# Shaping a Nanobody Against a Charged Helix-and-Loop Surface

A surface rich in charged side chains poses a difficult problem for a binder. Water already solvates such groups well, so burying them pays only if the binder supplies polar partners or compensates with nonpolar contact. The site considered here, on an inner membrane protein from Alphaproteobacteria, consisted of a loop and neighboring helices in which leucines lay among aspartates, glutamates and arginines.

Target sequence, possibly one domain of the protein: MSASTKQDYKMSFSTGGLFHNESLEVARLHLDGEPWEDTILRAMEEGATSLPKSASNRRSLREISNRLLTLTSEERAFLLDEADRSEQQALLWIATCRAYRFIREFAVEVVRDRYLGYQLELPLESFDILLDAKAEWDDGLANLNQSTRLKLRQIMFRIMREAGIVSEDHRIQTAVISTRVRHMIEANNPGELAIFPSVPVEGA

Starting nanobody (VHH) sequence: QLQLVESGGGLVQAGGSLRLSCTASGSVSVMGWFRQGPGKEREFVAVIEWSSGNTYYVDSVKGRFTISRDNAKNTLYLQMNSLKSEDTAVYYCAAKGAGGYHGTYWGKGTRVTVSS

Predicted structure:
């Protein structure tokens, strides 16, 4: 491949999953406007969160912060103060798709497309097919080694399971998005809900 | 509804000192100071974790500013020493509540002017 190199995809989601409880802990610690690096450093201090040490390491907290920073202050406040567990899952899936273009494109171009075509099984190979297609235009993806590819695939499917996008046996699920979440997201980001395979959107 | 009341701003000569206070109306988990200089965006200054006492500062104030708290008075402080003209700003108190208030709450701000 002699095409010029572009770094269009960040693929740093190689650890953990959706980080549901951890994200709530970090969000509670974060003052709006505070640099996220300072939030990470505070969250690492003993006694700063109720998280075990294995979940409060710098790599995990960086990942959580990368996702949380994509939410507005209003969205983070809703996540903490108003959202039920299902709504929290939905917001964290939204944050993940905002943070990672590859995951967002997979959700729309593969998962949603299969759902609308009544192909409810989501084979692991669908990850590799999309990755290879995108790698033709992105050197960062093309340069991923096999062990990294496998880890990214494992983690992305874990994220989708924990967010209720797929079942434990990898069947695409009908998502139910509350009216509150729908209104909040559509006000500023029309079409973004296409990352939920069952949610009707215009021009997805 | 968490309310934050700041005090202690004023006019001070370069090299001088000033102490800001902020009293919270309810339980807090984290509090901090931000500032907005003329024509600038609001920027982070310092933060303290309420239970642990852990603190963090922006580099430009390290060694000159000290954030602290008084649990009995539910009050946050910012001791500002060796003030410079670039410290001129409106200083805002910010907090996250404990219990049921997890959004960030802001005070109205207190003006600090450092004259040369």
């Amino acid at each position: 491949m002699s095409a010029s190199t572009k770094q269009d995809y960040k693929m740093s989601f190689s650890t953990g999953g959706l980080f549901h409880n951890e994200s709530l802990e970090v969000a509670r610690l974060h003052l709006d406007g505070e640099p996220w690096e300072d939030t990470i450093l505070r969250a690492m201090e003993e006694g700063a969160t109720s998280l075990p040490k294995s979940a409060s390491n710098r790599r995990s907290l960086r990942e959580i912060s990368n996702r949380l920073l994509t939410l507005t202050s209003e969205e983070r406040a809703f996540l903490l103060d108003e959202a039920d567990r299902s709504e929290q899952q939905a917001l964290l899936w939204i944050a993940t798709c905002r943070a990672y273009r590859f995951i967002r494109e997979f959700a729309v171009e593969v998962v949603r497309d299969r759902y609308l075509g009544y192909q409810l099984e989501l084979p692991l190979e669908s990850f590799d097919i999309l990755l290879d297609a995108k790698a033709e235009w992105d050197d960062g993806l093309a340069n991923l080694n096999q062990s990294t590819r496998l880890k990214l695939r494992q983690i992305m499917f874990r994220i989708m399971r924990e967010a209720g996008i797929v079942s434990e046996d990898h069947r695409i699920q009908t998502a139910v998005i509350s009216t509150r979440v729908r209104h909040m997201i559509e006000a500023n980001n029309p079409g973004e809900l296409a990352i939920f395979p069952s949610v009707p959107v215009e021009g997805a | 509804q968490l309310q934050l009341v700041e005090s202690g701003g004023g006019l001070v000569q370069a090299g001088g000192s000033l102490r800001l206070s902020c009293t919270a109306s309810g339980s807090v988990s984290v509090m901090g100071w931000f500032r907005q200089g003329p024509g600038k965006e609001r920027e982070f200054v310092a933060v303290i974790e309420w239970s642990s006492g852990n603190t963090y500062y922006v580099d430009s104030v390290k060694g000159r500013f000290t954030i602290s708290r008084d649990n009995a008075k539910n009050t946050l402080y910012l001791q500002m020493n060796s003030l410079k003209s670039e410290d001129t700003a409106v200083y805002y108190c910010a907090a996250k509540g404990a219990g049921g208030y997890h959004g960030t709450y802001w005070g109205k701000g207190t003006r600090v002017t450092v004259s040369s």

All structures and changes in binding came from computation, not experiment. Residues were numbered sequentially along each chain rather than by an antibody convention. Each design introduced swaps into the current lead, the best nanobody up to that point.

## The target loop and its flanks

The first design was Asn54Val/Lys96Phe. Binder Asn54 had rested against target Glu45, while Lys96 lay along target Arg28, His30 and Leu31 and hydrogen-bonded to the backbone of Ala27 and His30. The pair was predicted to impair binding severely, and no reliable complex emerged. Phenylalanine cannot donate hydrogen bonds to backbone carbonyls, a plausible cause, although the swaps were not separated.

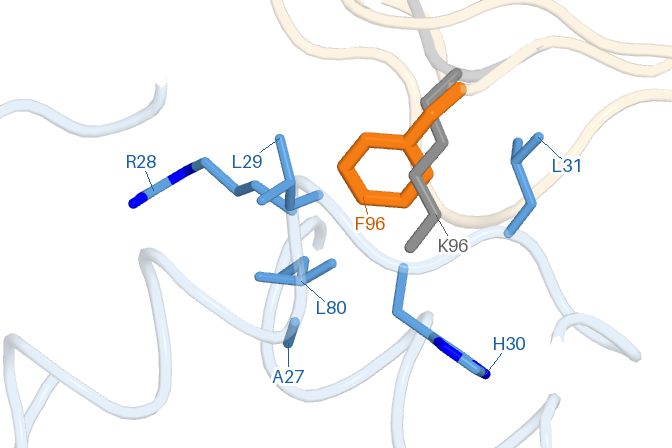
Lys96Phe laid onto the earlier pose near target Ala27, His30 and Leu31, with the old side chain gray, the new one orange and target residues blue. Dashes in these pictures mark polar contacts in a single prediction; a bond that most other predictions lack is treated as absent in the text.

Met31Tyr/Glu49Gln/Lys96Gln changed the same lysine, along with binder Met31, which grazed target Leu31, and Glu49, which formed a salt bridge with target Arg42. The predicted effect was strongly negative. Gln96 still hydrogen-bonded to the target backbone but no longer lay closely against His30 and Leu31. Gln49 lost the salt bridge, and Tyr31 remained peripheral. Backbone hydrogen bonds from position 96 were apparently not enough to sustain this combination.

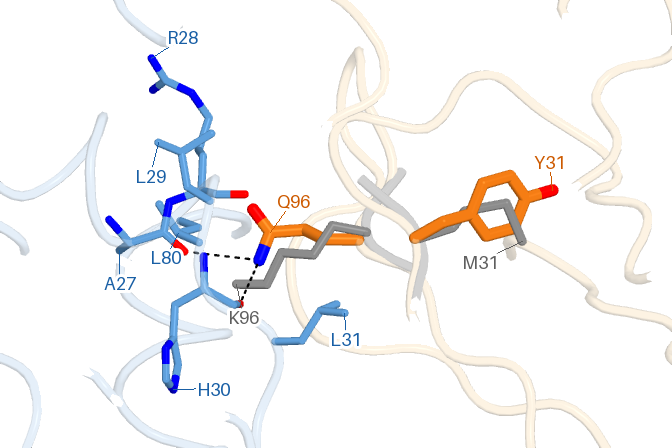
Lys96Gln and Met31Tyr beside target Ala27 through Leu31 and Leu80.

Gly103Leu added a side chain where the binder backbone had hydrogen-bonded to target Asp81. This single swap was computed to be highly unfavorable, and the nanobody could not be placed with confidence. Leucine may have crowded the target helix or disturbed a loop conformation that glycine readily adopted.

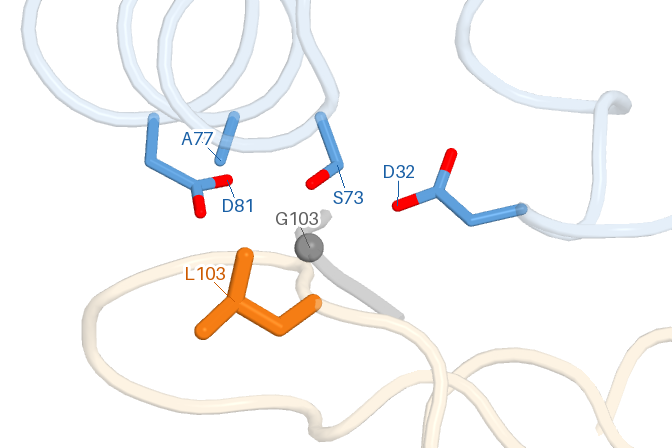
Gly103Leu near target Asp32, Ser73, Ala77 and Asp81.

In Val30Leu/His102Arg, the original valine had contacted target Leu31, and the histidine had leaned on target Leu80 while hydrogen-bonding to Asp81. The design was predicted to bind more weakly. Leu30 reached target Leu29 as well as Leu31, but Arg102 only skimmed target Ala77 and Asp81. Elsewhere, the binder gained contact with target Asp38 and loosened its hold on Leu41 and Glu45. Loss of the ring against Leu80 was a likely liability.

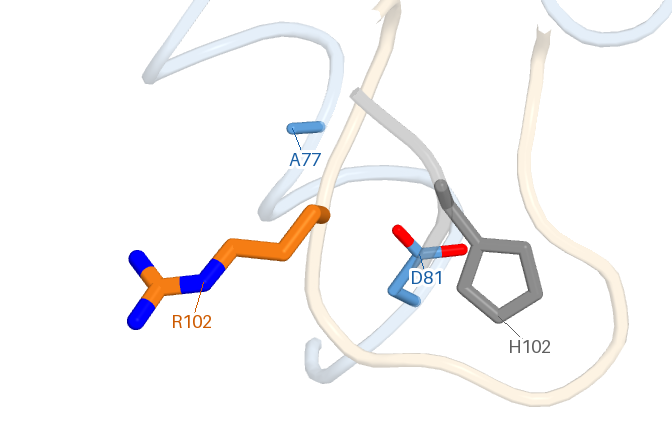
His102Arg near target Ala77 and Asp81, with the old binder laid onto the new pose.

Ala94Tyr/Lys96Ile enlarged an alanine at the edge of target Leu31 and replaced the lysine that bonded to the target backbone. A large loss of binding was predicted, with no dependable arrangement of the partners. Either the added bulk or the missing amino group could have been responsible.

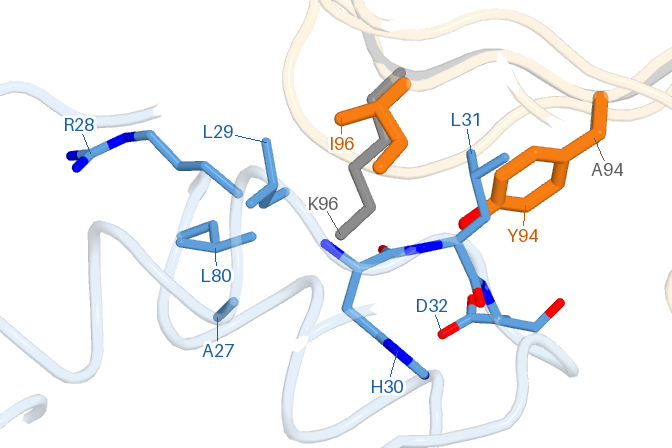
Lys96Ile and Ala94Tyr laid onto the earlier pose beside target Ala27 through Asp32.

Ala94Tyr was then made alone, at the same marginal contact with target Leu31. It too was computed to be very unfavorable and gave no trustworthy complex. Tyrosine was therefore sufficient to do the damage, probably through lack of room, and the cost of Lys96Ile remained unknown.

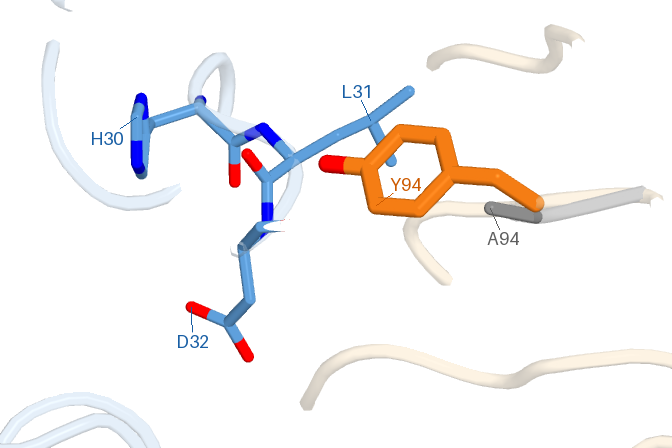
Ala94Tyr laid onto the earlier pose near target His30, Leu31 and Asp32.

## The two helices and the loop between them

Tyr56Phe/Tyr101Ser/Gly103Lys involved both flanks of the site. Binder Tyr56 had lain across target Leu41, Arg42 and Glu45, hydrogen-bonding to Glu45 and the Leu41 backbone. Tyr101 had brushed target Asp81, to which the Gly103 backbone was bonded. Predicted binding was essentially unchanged. Phe56 stayed against Leu41 and Arg42 without hydrogen bonds, Lys103 lost the backbone bond, and Ser101 gained a bond to Asp81. Gains and losses may have canceled, and the swaps were not retained.

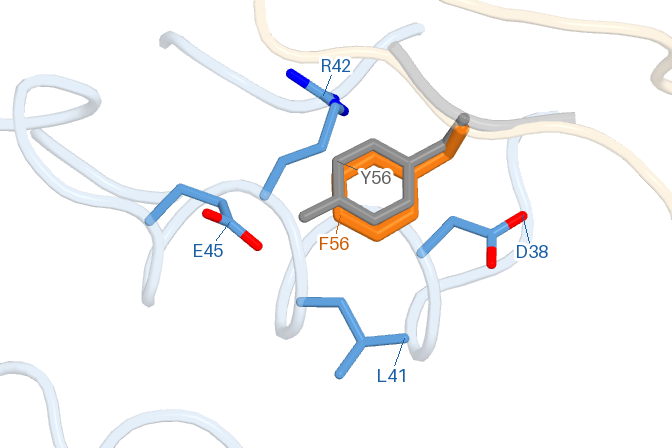
Tyr56Phe beside target Asp38, Leu41, Arg42 and Glu45.

Gly32Arg/Glu49Arg/Thr104Asn replaced a glycine bordering target Leu31, the glutamate paired with target Arg42, and a threonine hydrogen-bonded to target Asp32. The design was predicted to bind far more weakly, and its placement was uncertain. Arg32 may have been too large, and Arg49 would have faced a like charge, but neither effect was isolated.

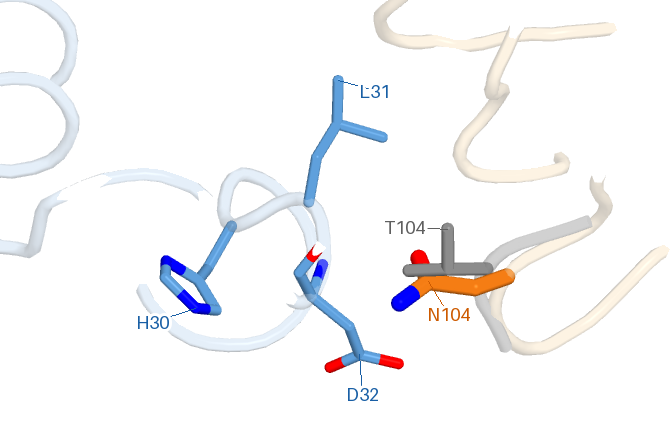
Thr104Asn laid onto the earlier pose near target His30, Leu31 and Asp32.

Ser29Ala/Lys96Thr altered a serine with no persistent target contact and the lysine that reached the backbone of target Ala27 and His30. The computed effect was sharply negative, leaving no credible complex to inspect. Threonine was probably too short to stand in for lysine, though the serine swap could also have contributed.

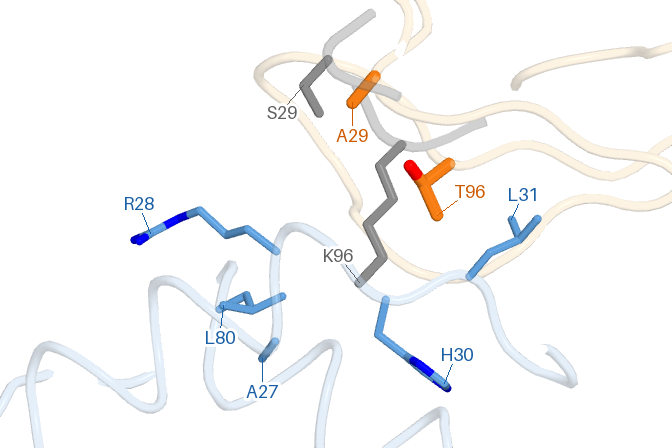
Lys96Thr and Ser29Ala with target Ala27, Arg28, His30, Leu31 and Leu80.

In Val47Tyr/Tyr101Phe/Gly103Arg, the valine had sat between target Leu31 and Arg42, while the tyrosine and glycine had adjoined target Asp81. These swaps were predicted to impair binding greatly. No reliable contacts could be assigned, but an aromatic ring may have overfilled the space that valine occupied.

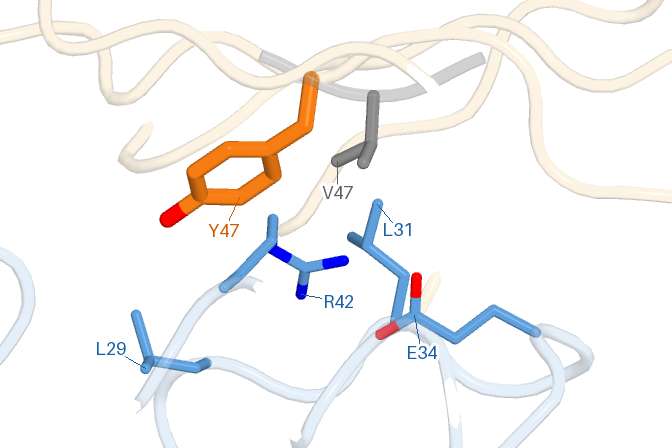
Val47Tyr among target Leu29, Leu31, Glu34 and Arg42.

## The helix bearing Leu80 and Asp81

Ala94Pro/Ala95Ser/Gly103Leu changed two alanines on the fringe of target Leu31 and the glycine bonded to target Asp81. The combination was computed to be unfavorable, so the starting nanobody remained the current lead. Leu103 met target Ala77 but lost the backbone bond to Asp81. Binder Phe34 also parted from target Leu31, and Tyr56 lost its bond to target Glu45. The new nonpolar contact apparently did not repay these losses.

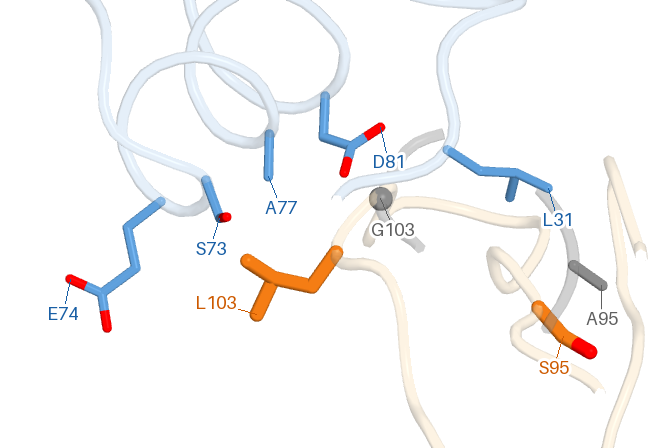
Gly103Leu and Ala95Ser with target Leu31, Ala77 and Asp81.

His102Tyr/Gly103Ala replaced the histidine lying on target Leu80 and the adjacent glycine, both hydrogen-bonded to target Asp81. This design was predicted to bind more tightly and became the current lead. Tyr102 contacted target Arg28 as well as Leu80, and both positions kept their backbone bonds to Asp81, although the histidine's side-chain bond was gone. The larger ring probably extended the interface while alanine was small enough to preserve the loop geometry, but the credit could not be divided.

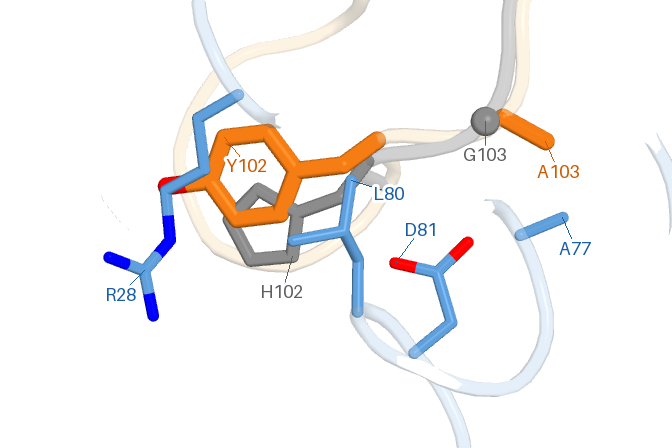
His102Tyr and Gly103Ala beside target Arg28, Ala77, Leu80 and Asp81.

Gly32Ala/Asn54Gln/Tyr102Trp was built on that lead, in which Gly32 lightly touched target Leu31, Asn54 grazed target Glu45, and Tyr102 spanned target Arg28 and Leu80. The predicted effect was strongly negative, and the bound geometry was unresolved. Every swap added bulk, so crowding was plausible at any of these positions.

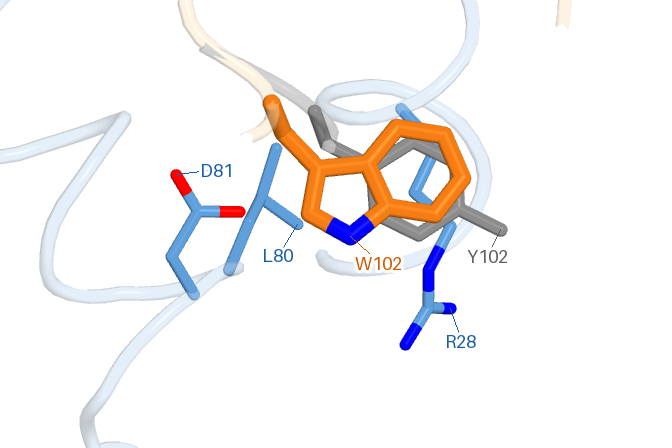
Tyr102Trp near target Arg28, Leu80 and Asp81.

Tyr101His/Tyr102Phe exchanged the ring skirting target Asp81 and removed the hydroxyl from the ring against target Arg28 and Leu80. The computed effect was about neutral, and the current lead stood. Phe102 reproduced the tyrosine's contacts while His101 stayed marginal, suggesting that the ring at position 102 mattered more than its hydroxyl.

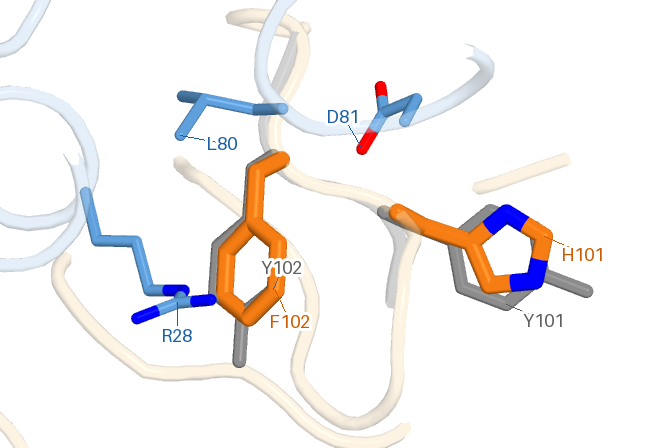
Tyr102Phe and Tyr101His with target Arg28, Leu80 and Asp81.

## The charged rim and the leucine patch

Glu49Met replaced the binder's salt-bridge partner for target Arg42 with an uncharged, flexible side chain. The swap was predicted to improve binding and was carried forward. Met49 lay against target Arg42 and Glu46, and binder Ser52 and Asn54 gained hydrogen bonds to Glu46. Meanwhile, Tyr56 lost contact with target Asp38, and Thr104 lost its bond to the side chain of target Asp32. The glutamate had probably repelled Glu46 or been costly to remove from water, a reminder that a salt bridge must be judged together with its neighbors. The earlier Glu49Gln had also removed the charge, but its companion swaps may have masked any benefit.

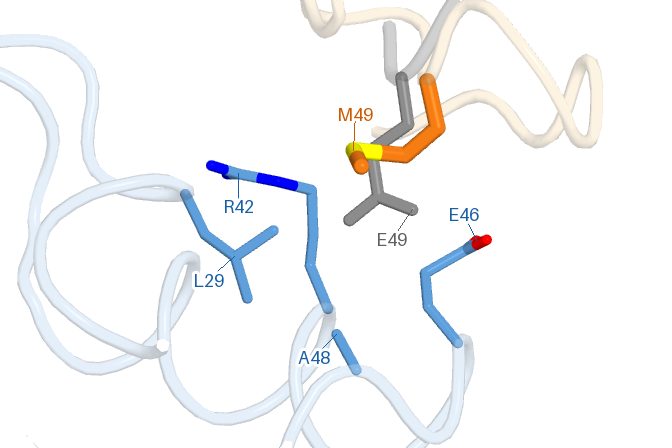
Glu49Met near target Leu29, Arg42, Glu46 and Ala48.

Tyr101Gln substituted an amide for the ring that brushed target Asp81. Little change in binding was predicted, and the swap was not kept. Glutamine made the same glancing contact, consistent with a largely exposed side chain.

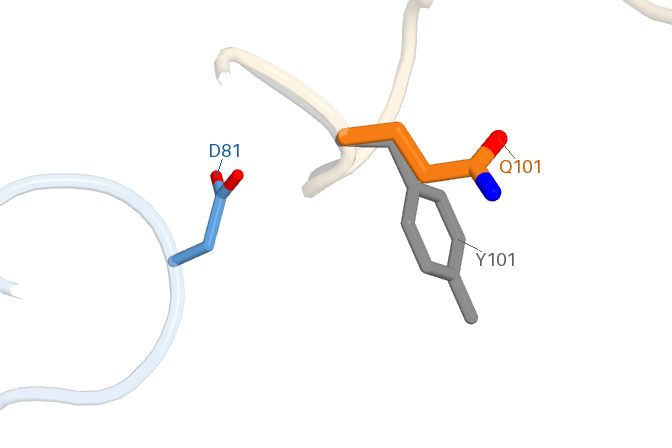
Tyr101Gln beside target Asp81.

Val30Leu/Thr55Ala/Ala98Thr changed the valine against target Leu31 and two residues without lasting target contacts. It was computed to be favorable and became the current lead. Leu30 covered target Leu29 and Leu31, while Ala55 and Thr98 still made no steady contact. The binder's Tyr101 backbone gained a bond to target Asp81, and Met49 drew away from target Arg42. Broader nonpolar contact was a reasonable explanation, and would point to His102Arg as the liability in the earlier Leu30 design, but indirect effects of the other swaps could not be excluded.

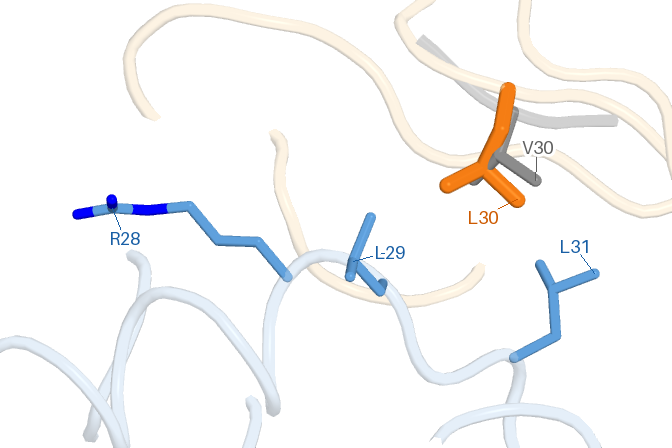
Val30Leu beside target Arg28, Leu29 and Leu31.

## The assembled interface

The best design carried Val30Leu/Glu49Met/Thr55Ala/Ala98Thr/His102Tyr/Gly103Ala. It was predicted to bind far more tightly than the starting nanobody, with a confidently modeled interface.

Final sequence: QLQLVESGGGLVQAGGSLRLSCTASGSVSLMGWFRQGPGKEREFVAVIMWSSGNAYYVDSVKGRFTISRDNAKNTLYLQMNSLKSEDTAVYYCAAKGTGGYYATYWGKGTRVTVSS

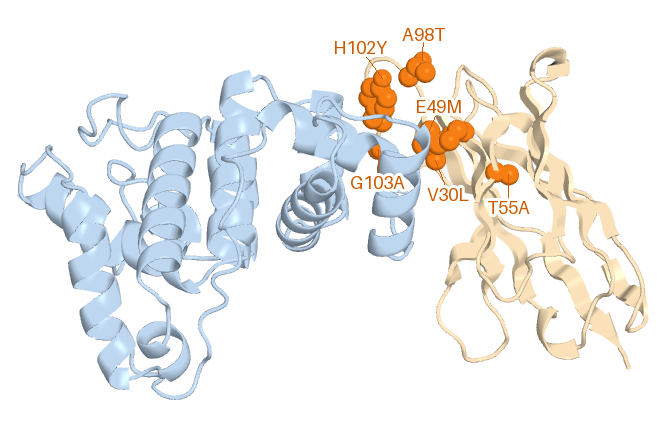
The whole final complex, with the target pale blue, the binder pale orange and side chains that differ from the start as orange spheres.

The predictions favored a binder that surrounded target Leu31 with nonpolar side chains, here Leu30, Phe34 and Val47, and secured the nearby target backbone through Lys96 and Thr104. On one flank, they preferred methionine to glutamate at binder position 49, with polar Ser52, Asn54 and Tyr56 bonding to target Glu46. On the other, they favored tyrosine or phenylalanine at position 102 against target Arg28 and Leu80, beside a small residue at 103, with the backbone of binder residues 101 to 103 engaging target Asp81. The side chain at 101 could vary.

The clearest swaps to avoid were tyrosine at 94 and leucine at 103, each predicted to be very costly alone. Every design that replaced Lys96, enlarged Gly32 or Val47, or put arginine or tryptophan at 102 was also computed to be unfavorable, although those swaps were only ever made alongside others.